Nanobody design against a DUF5880 domain-containing protein

Target, a DUF5880 domain-containing protein (possibly a single domain of it): MNKAILIREKFGDVVEIDLDISPHKNEIFKIVEGRQTFIGQWPDIDVVIMKPEDGKVKNENTLPPPFDTEDVYGKILLVRMDEHSEPQDFTLEEFKSFCLRHKRLPV

Starting nanobody, numbered sequentially along the chain: EVQLVESGGGLVQPGRSLTLSCAASGFTVSKNIMGWYRQAPGKQRELVAAIFKGLTTYADSVKGRFTISRDNAKNSIYLQMNSLRPEDTALYYCAAIDPTQSEYDYWGQGTQVTVSS

The predicted pose of the binder on its target:
Amino acid sequence: MNKAILIREKFGDVVEIDLDISPHKNEIFKIVEGRQTFIGQWPDIDVVIMKPEDGKVKNENTLPPPFDTEDVYGKILLVRMDEHSEPQDFTLEEFKSFCLRHKRLPV
Amino acid sequence: EVQLVESGGGLVQPGRSLTLSCAASGFTVSKNIMGWYRQAPGKQRELVAAIFKGLTTYADSVKGRFTISRDNAKNSIYLQMNSLRPEDTALYYCAAIDPTQSEYDYWGQGTQVTVSS
């Protein structure tokens, strides 16, 4: 089990969860409430971004660049996966720090 | 130059198995979201399975029957297709997406799978 970040649809509804990525557990499907699909990755922090394929409710939270240009529907799951395909912890403190860095970048 | 080359398609009877392969060149499969898509005549292309860094997803219609896998040493992905049904008949494509852009960047030419008695 590893720490992961769940971003729920309401603005500011961001929580740290314990996640088991084992395929037989089907936890990602249950957490995002549907068949998951990939949005992408922030490679500098090795964080993979997932959402449900058929999310119904617009997520009011904006992802850090480059994923800030499109609306996302449903819950968003952030999972740190290293270059060896092994899950690593990604904490709420780390996510908040990452978000602050992107808000302060010059344009 | 980037290439994706699918192989392993064919004609099989219902209930049998096939393994599809996709060999990649010009980029590293482990650095990309890799996927299998299929398109039957007159239908829209649909996702079958995708893999990125050990995370996988499957279309509902294939979950439990199909398995996507990745071999980094061979720079390849595979689709193990078990318990094949006539509705699995389609042209199967390998695709790669740059995970920093969320769009499909590269597609193979496809390999035909036909499931018929």

All structures here were computed, so every effect on binding is a prediction and not a measurement.

Trial 1. F52M+K53R changed two CDR2 residues. Phe52 had rested against target Phe38, Gln41 and Val48, while Lys53 had formed a salt bridge with target Asp46 and hydrogen bonds to Gln41 and the Met81 backbone. The predicted verdict for binding was impairment. Both new residues kept those contacts and added others, but binder Pro99 lost its backbone hydrogen bond to target Gln41, and binder Thr100 left target Pro43. The pair may have unsettled CDR3, though neither mutation could be blamed alone.

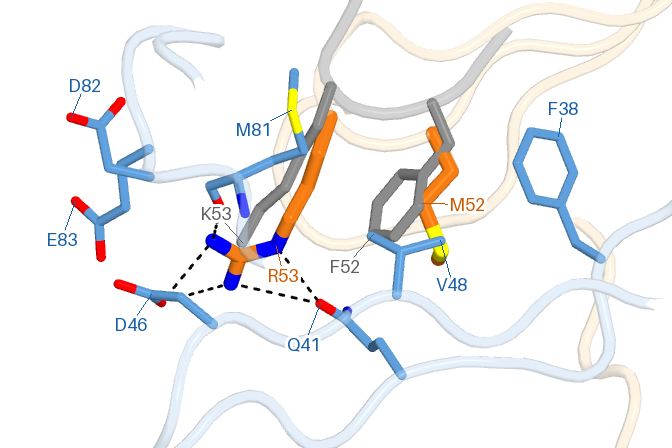
F52M+K53R near target Phe38, Gln41, Asp46 and Met81, with old side chains gray, new ones orange and target residues blue. In every panel, a dashed line is a polar contact in that particular model; the text follows the consensus of the predictions, so the two can differ.

Trial 2. T57N+S102V replaced Thr57, which had packed against target Gln36 and hydrogen-bonded to its backbone, and CDR3 Ser102, which had grazed target Ile39 and Phe67. Binding was expected to be far weaker than the incumbent's. The variant could not be placed reliably on the target, leaving no contacts to explain the loss.

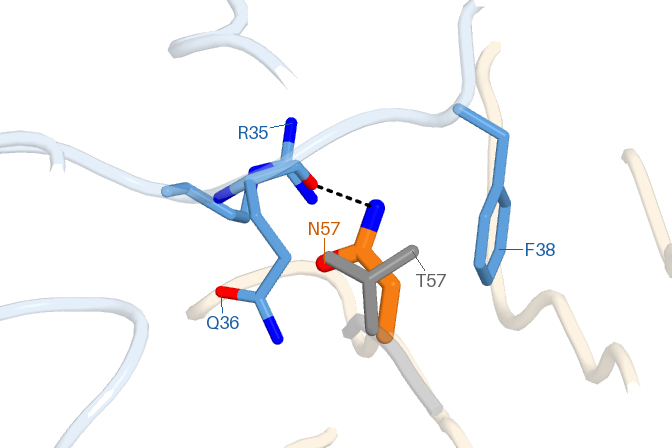
T57N beside target Arg35, Gln36 and Phe38.

Trial 3. A50I enlarged a CDR2 residue that had sat against target Phe38. With it in place, the modelled binder engaged the target far worse than the incumbent did. Ile50 reached target Thr37 as well as Phe38, but binder Leu55 lost target Val48. The branched side chain probably crowded a spot suited to a methyl group.

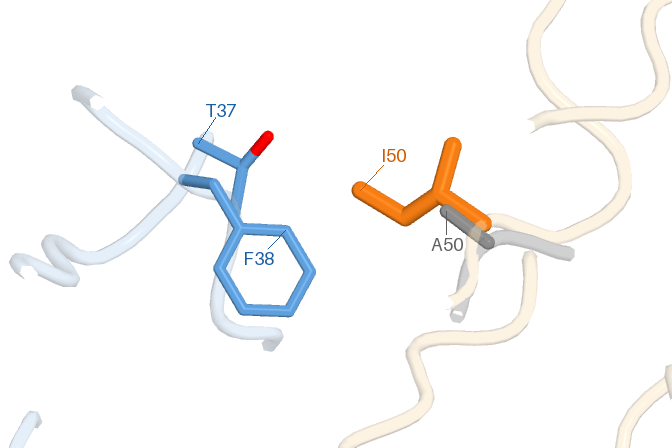
A50I beside target Thr37 and Phe38.

Trial 4. P99H replaced the CDR3 proline that had lain against target Gly40 and shared a backbone hydrogen bond with Gln41. The mutation was predicted to make the binder inferior to the incumbent. His99 only brushed target Phe67, suggesting that the rigid proline had helped hold the loop against the target strand.

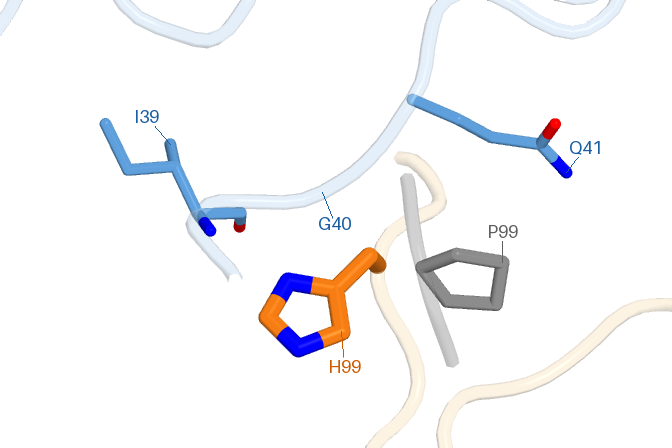
P99H near target Ile39, Gly40 and Gln41.

Trial 5. L55M altered the CDR2 leucine nestled among target Ile21, Phe38, Val48, Met50 and Met81. The computed reading was a probable large loss in affinity. No dependable bound arrangement emerged, so the cause remained uncertain. This hydrophobic pocket may prefer compact, branched leucine to the longer and more flexible methionine.

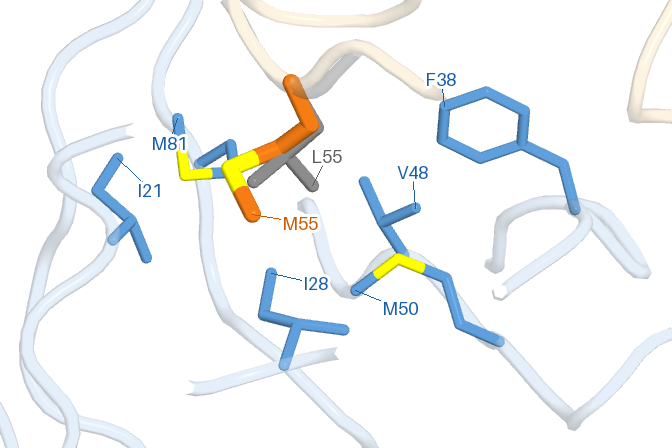
L55M laid onto the earlier design's pose, among target Ile21, Phe38, Val48, Met50 and Met81.

Trial 6. I97Q put a polar side chain at a CDR3 position that had made no lasting contact with the target. The predicted verdict was improvement, and the variant became the incumbent. Gln97 lightly touched target Ile39. Its amide may suit the nearby backbone better than a hydrocarbon does, although so faint a contact explained little.

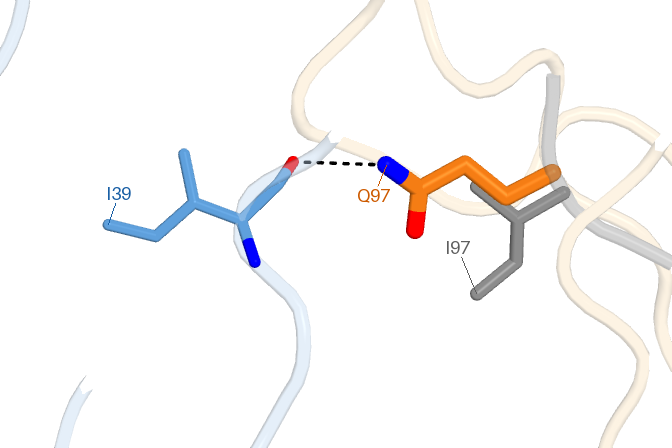
I97Q beside target Ile39.

Trial 7. T57A+S102V removed two hydroxyls. Thr57 had hydrogen-bonded to the backbone of target Gln36, and Ser102 had just reached target Glu70. The variant was expected to bind more weakly than the incumbent. Ala57 still leaned on target Gln36 but without the bond, and Val102 made no stable contact. Either lost polar group could have mattered.

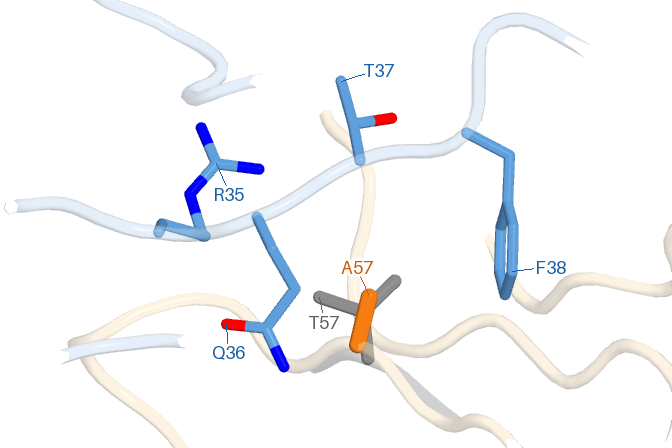
T57A near target Arg35, Gln36, Thr37 and Phe38.

Trial 8. T57A+T100G again shortened the threonine bonded to target Gln36, and removed the CDR3 side chain resting on target Pro43. With both in place, the target was predicted to be engaged better than by the incumbent, and the pair was carried forward. Ala57 met target Phe38, and Gly100 skimmed target Gln41, Pro43 and Pro66. Binder Lys31 gained a backbone hydrogen bond to target Gln41 as binder Lys53 and Pro99 lost their bonds to it. Binder Ile33 and Asp60 also reached target Gly40 and Arg35, respectively. Glycine may have let the loops settle differently, but its effect was not isolated.

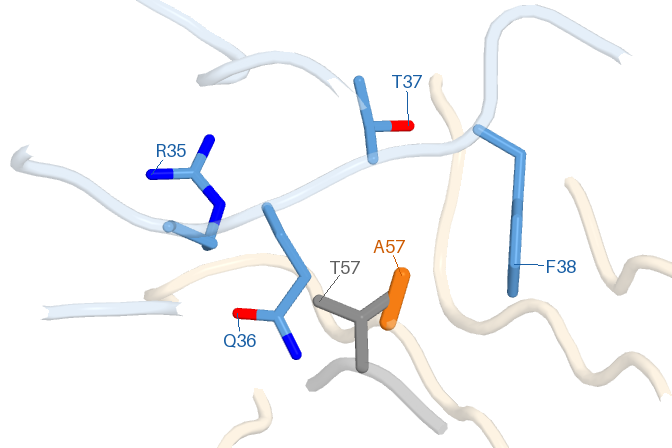
T57A with target Arg35, Gln36, Thr37 and Phe38.

Trial 9. N32G+T56S trimmed CDR1 Asn32, which had grazed target Gln41, and CDR2 Thr56, whose backbone had bonded to target Gln36. In predicted binding, the pair made the design far inferior to the incumbent. Modelling gave no trustworthy complex to inspect. One or both smaller residues may have loosened the loops.

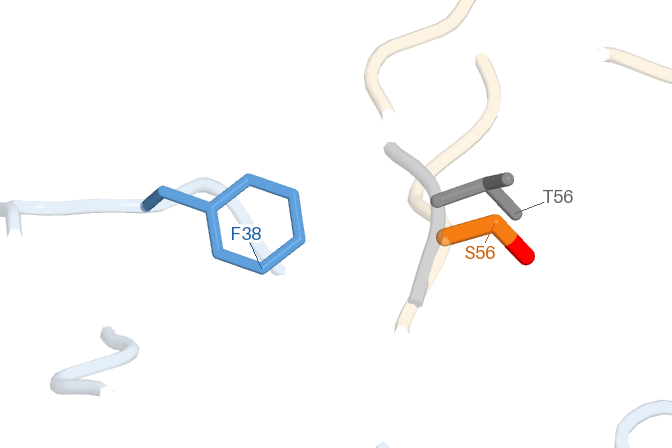
T56S near target Phe38.

Trial 10. G100L added bulk where glycine had lightly touched target Gln41, Pro43 and Pro66. The prediction read as a large loss in affinity. Leu100 pressed against target Pro43, and binder Lys53 and Pro99 regained their bonds to target Gln41. However, the contacts that binder Lys31 and Ile33 had gained in trial 8 disappeared. The side chain apparently pushed the interface back toward its earlier arrangement.

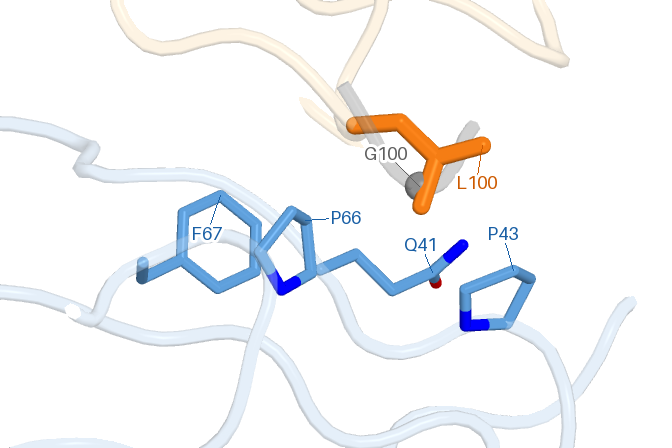
G100L among target Gln41, Pro43, Pro66 and Phe67.

Trial 11. G100S+Q101S replaced the same glycine and its neighbor Gln101, which had brushed target Pro66 and Phe67. The computed verdict against the incumbent was impaired binding. Ser100 lay on target Pro43, Ser101 had no persistent partner, and the bonds to target Gln41 switched as in trial 10. Even a small side chain at binder position 100 might therefore be unwelcome, although Q101S could have contributed.

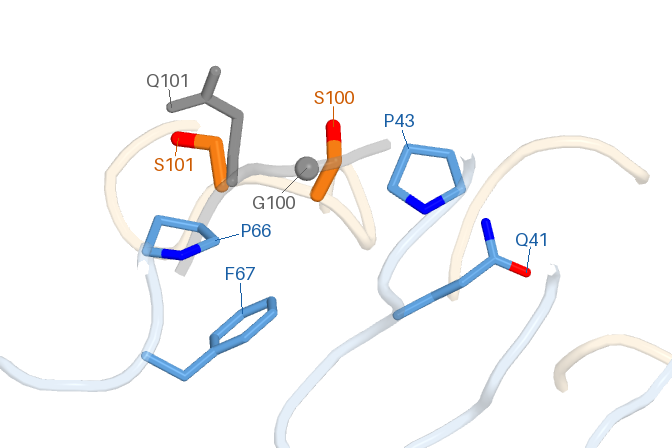
G100S+Q101S near target Gln41, Pro43, Pro66 and Phe67.

Trial 12. T56H placed an imidazole ring on the residue whose backbone had bonded to target Gln36. Binding was expected to be weaker than the incumbent's. His56 kept that bond, so the contacts did not explain the result. Threonine's beta branching may better support the local backbone shape.

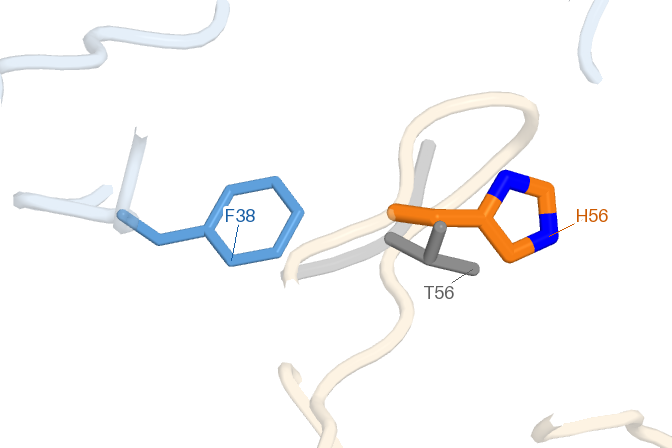
T56H near target Phe38.

Trial 13. Q101L put a hydrophobic residue where glutamine had skirted target Pro66 and Phe67. With it in place, the target was modelled as less well engaged than by the incumbent. Leu101 found no lasting contact, and binder Ile33 and Leu55 lost target Gly40 and Met50, respectively. The bonds to target Gln41 reverted even with binder Gly100 present, suggesting that position 101 also influenced how the binder sat.

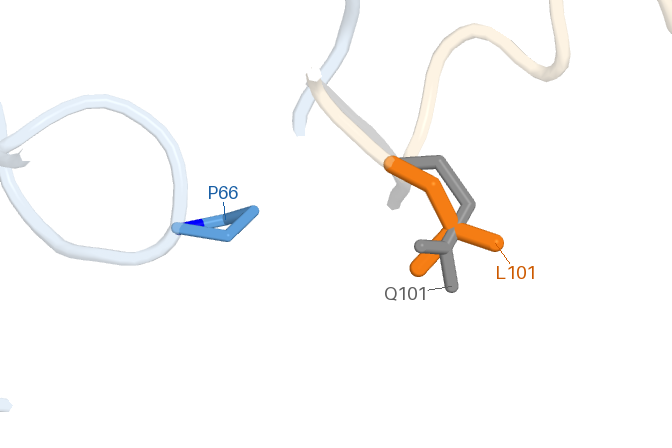
Q101L beside target Pro66.

Trial 14. A59S+P99G changed CDR2 Ala59, in faint contact with target Arg35, and Pro99, which by then rested on target Pro43. The pair was predicted to leave the binder far inferior to the incumbent. Ser59 still grazed target Arg35, while Gly99 only skimmed target Gln41 and Pro43. New contacts, including a hydrogen bond from binder Ser102 to target Glu70, did not compensate. Consecutive glycines may have made CDR3 too mobile, though the mutations were not tested separately.

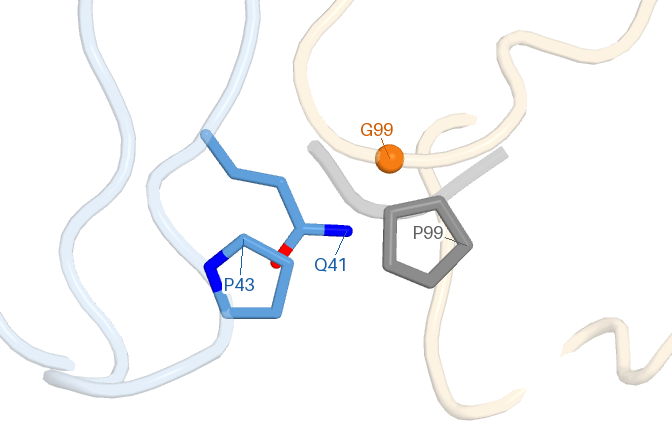
P99G near target Gln41 and Pro43.

Trial 15. F52V+Q101S shrank the aromatic residue lying against target Phe38, Gln41 and Val48, and the glutamine bordering target Pro66 and Phe67. The computed reading was a probable gain in affinity, and the variant became the incumbent. Val52 kept all three partners, and Ser101 lightly touched target Gly40 and Phe67. Binder Ile33 gained target Gln41, and binder Glu103 no longer sat near the like-charged target Glu70, although binder Lys63 approached target Arg35, also a like-charged pair. A closer fit or less acidic repulsion may have helped, but neither mutation earned sole credit.

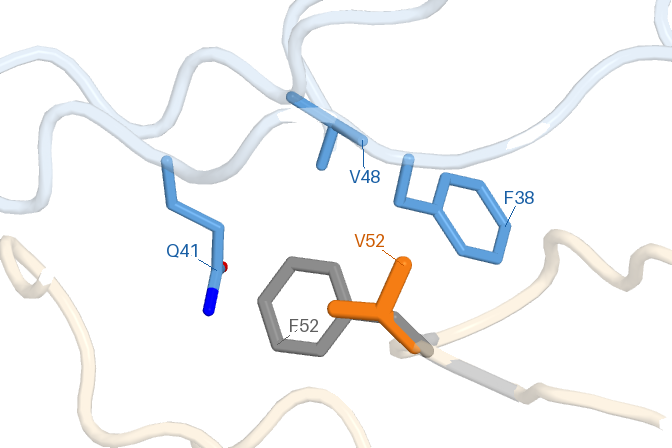
F52V among target Phe38, Gln41 and Val48.

Trial 16. A57S+G100T added two hydroxyl-bearing side chains. Ala57 had packed against target Gln36 and Phe38, and Gly100 had come to share a backbone hydrogen bond with target Gln41. The predicted verdict was severe impairment relative to the incumbent. Ser57 bonded to the backbone of target Gln36, but Thr100 traded glycine's bond for contact with target Pro43, and binder Leu55 lost target Ile21. This fitted a preference for glycine at position 100, without excluding a cost from A57S.

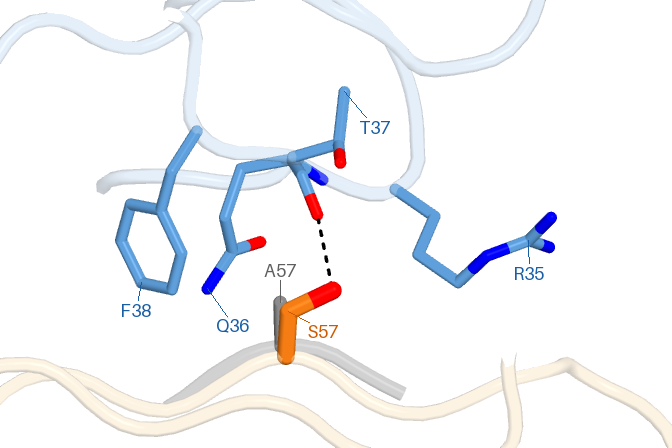
A57S beside target Arg35, Gln36, Thr37 and Phe38.

The best design came from trial 15 and carried F52V+T57A+I97Q+T100G+Q101S. It was predicted to bind far better than the starting nanobody, and its interface was modelled with confidence.

Final sequence: EVQLVESGGGLVQPGRSLTLSCAASGFTVSKNIMGWYRQAPGKQRELVAAIVKGLTAYADSVKGRFTISRDNAKNSIYLQMNSLRPEDTALYYCAAQDPGSSEYDYWGQGTQVTVSS

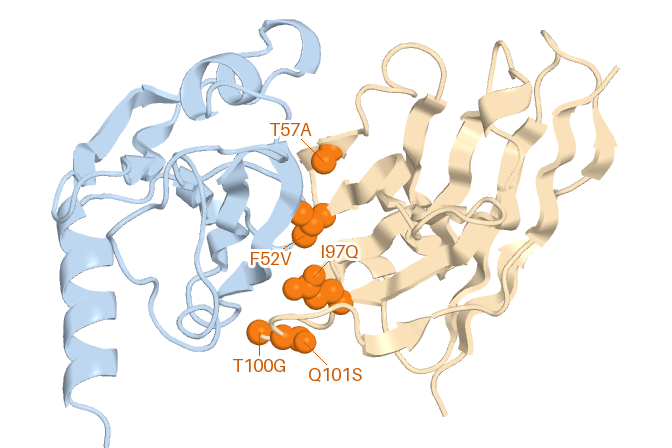
The whole final complex, with the target pale blue, the binder pale orange and side chains that differ from the start as orange spheres.

The predictions favored compact hydrophobic residues around target Phe38: binder Ile33, Ala50, Val52 and Ala57, with Leu55 in the adjoining pocket. Polar contacts surrounded this core. Binder Lys53 and Asp60 formed salt bridges with target Asp46 and Arg35, respectively, and the backbone of binder Thr56 bonded to target Gln36. In CDR3, they favored Gln97, which in the final model bonded to the backbone of target Ile39, and a rigid Pro99 against target Pro43. They also favored binder Gly100, which joined binder Lys31 in hydrogen-bonding through the backbone to target Gln41.

The predictions disfavored isoleucine at binder position 50, methionine at 55, histidine at 56 or 99, and leucine at 100 or 101. Every variant that gave position 100 back a side chain fared worse, as did both carrying S102V, though most of these included a second mutation.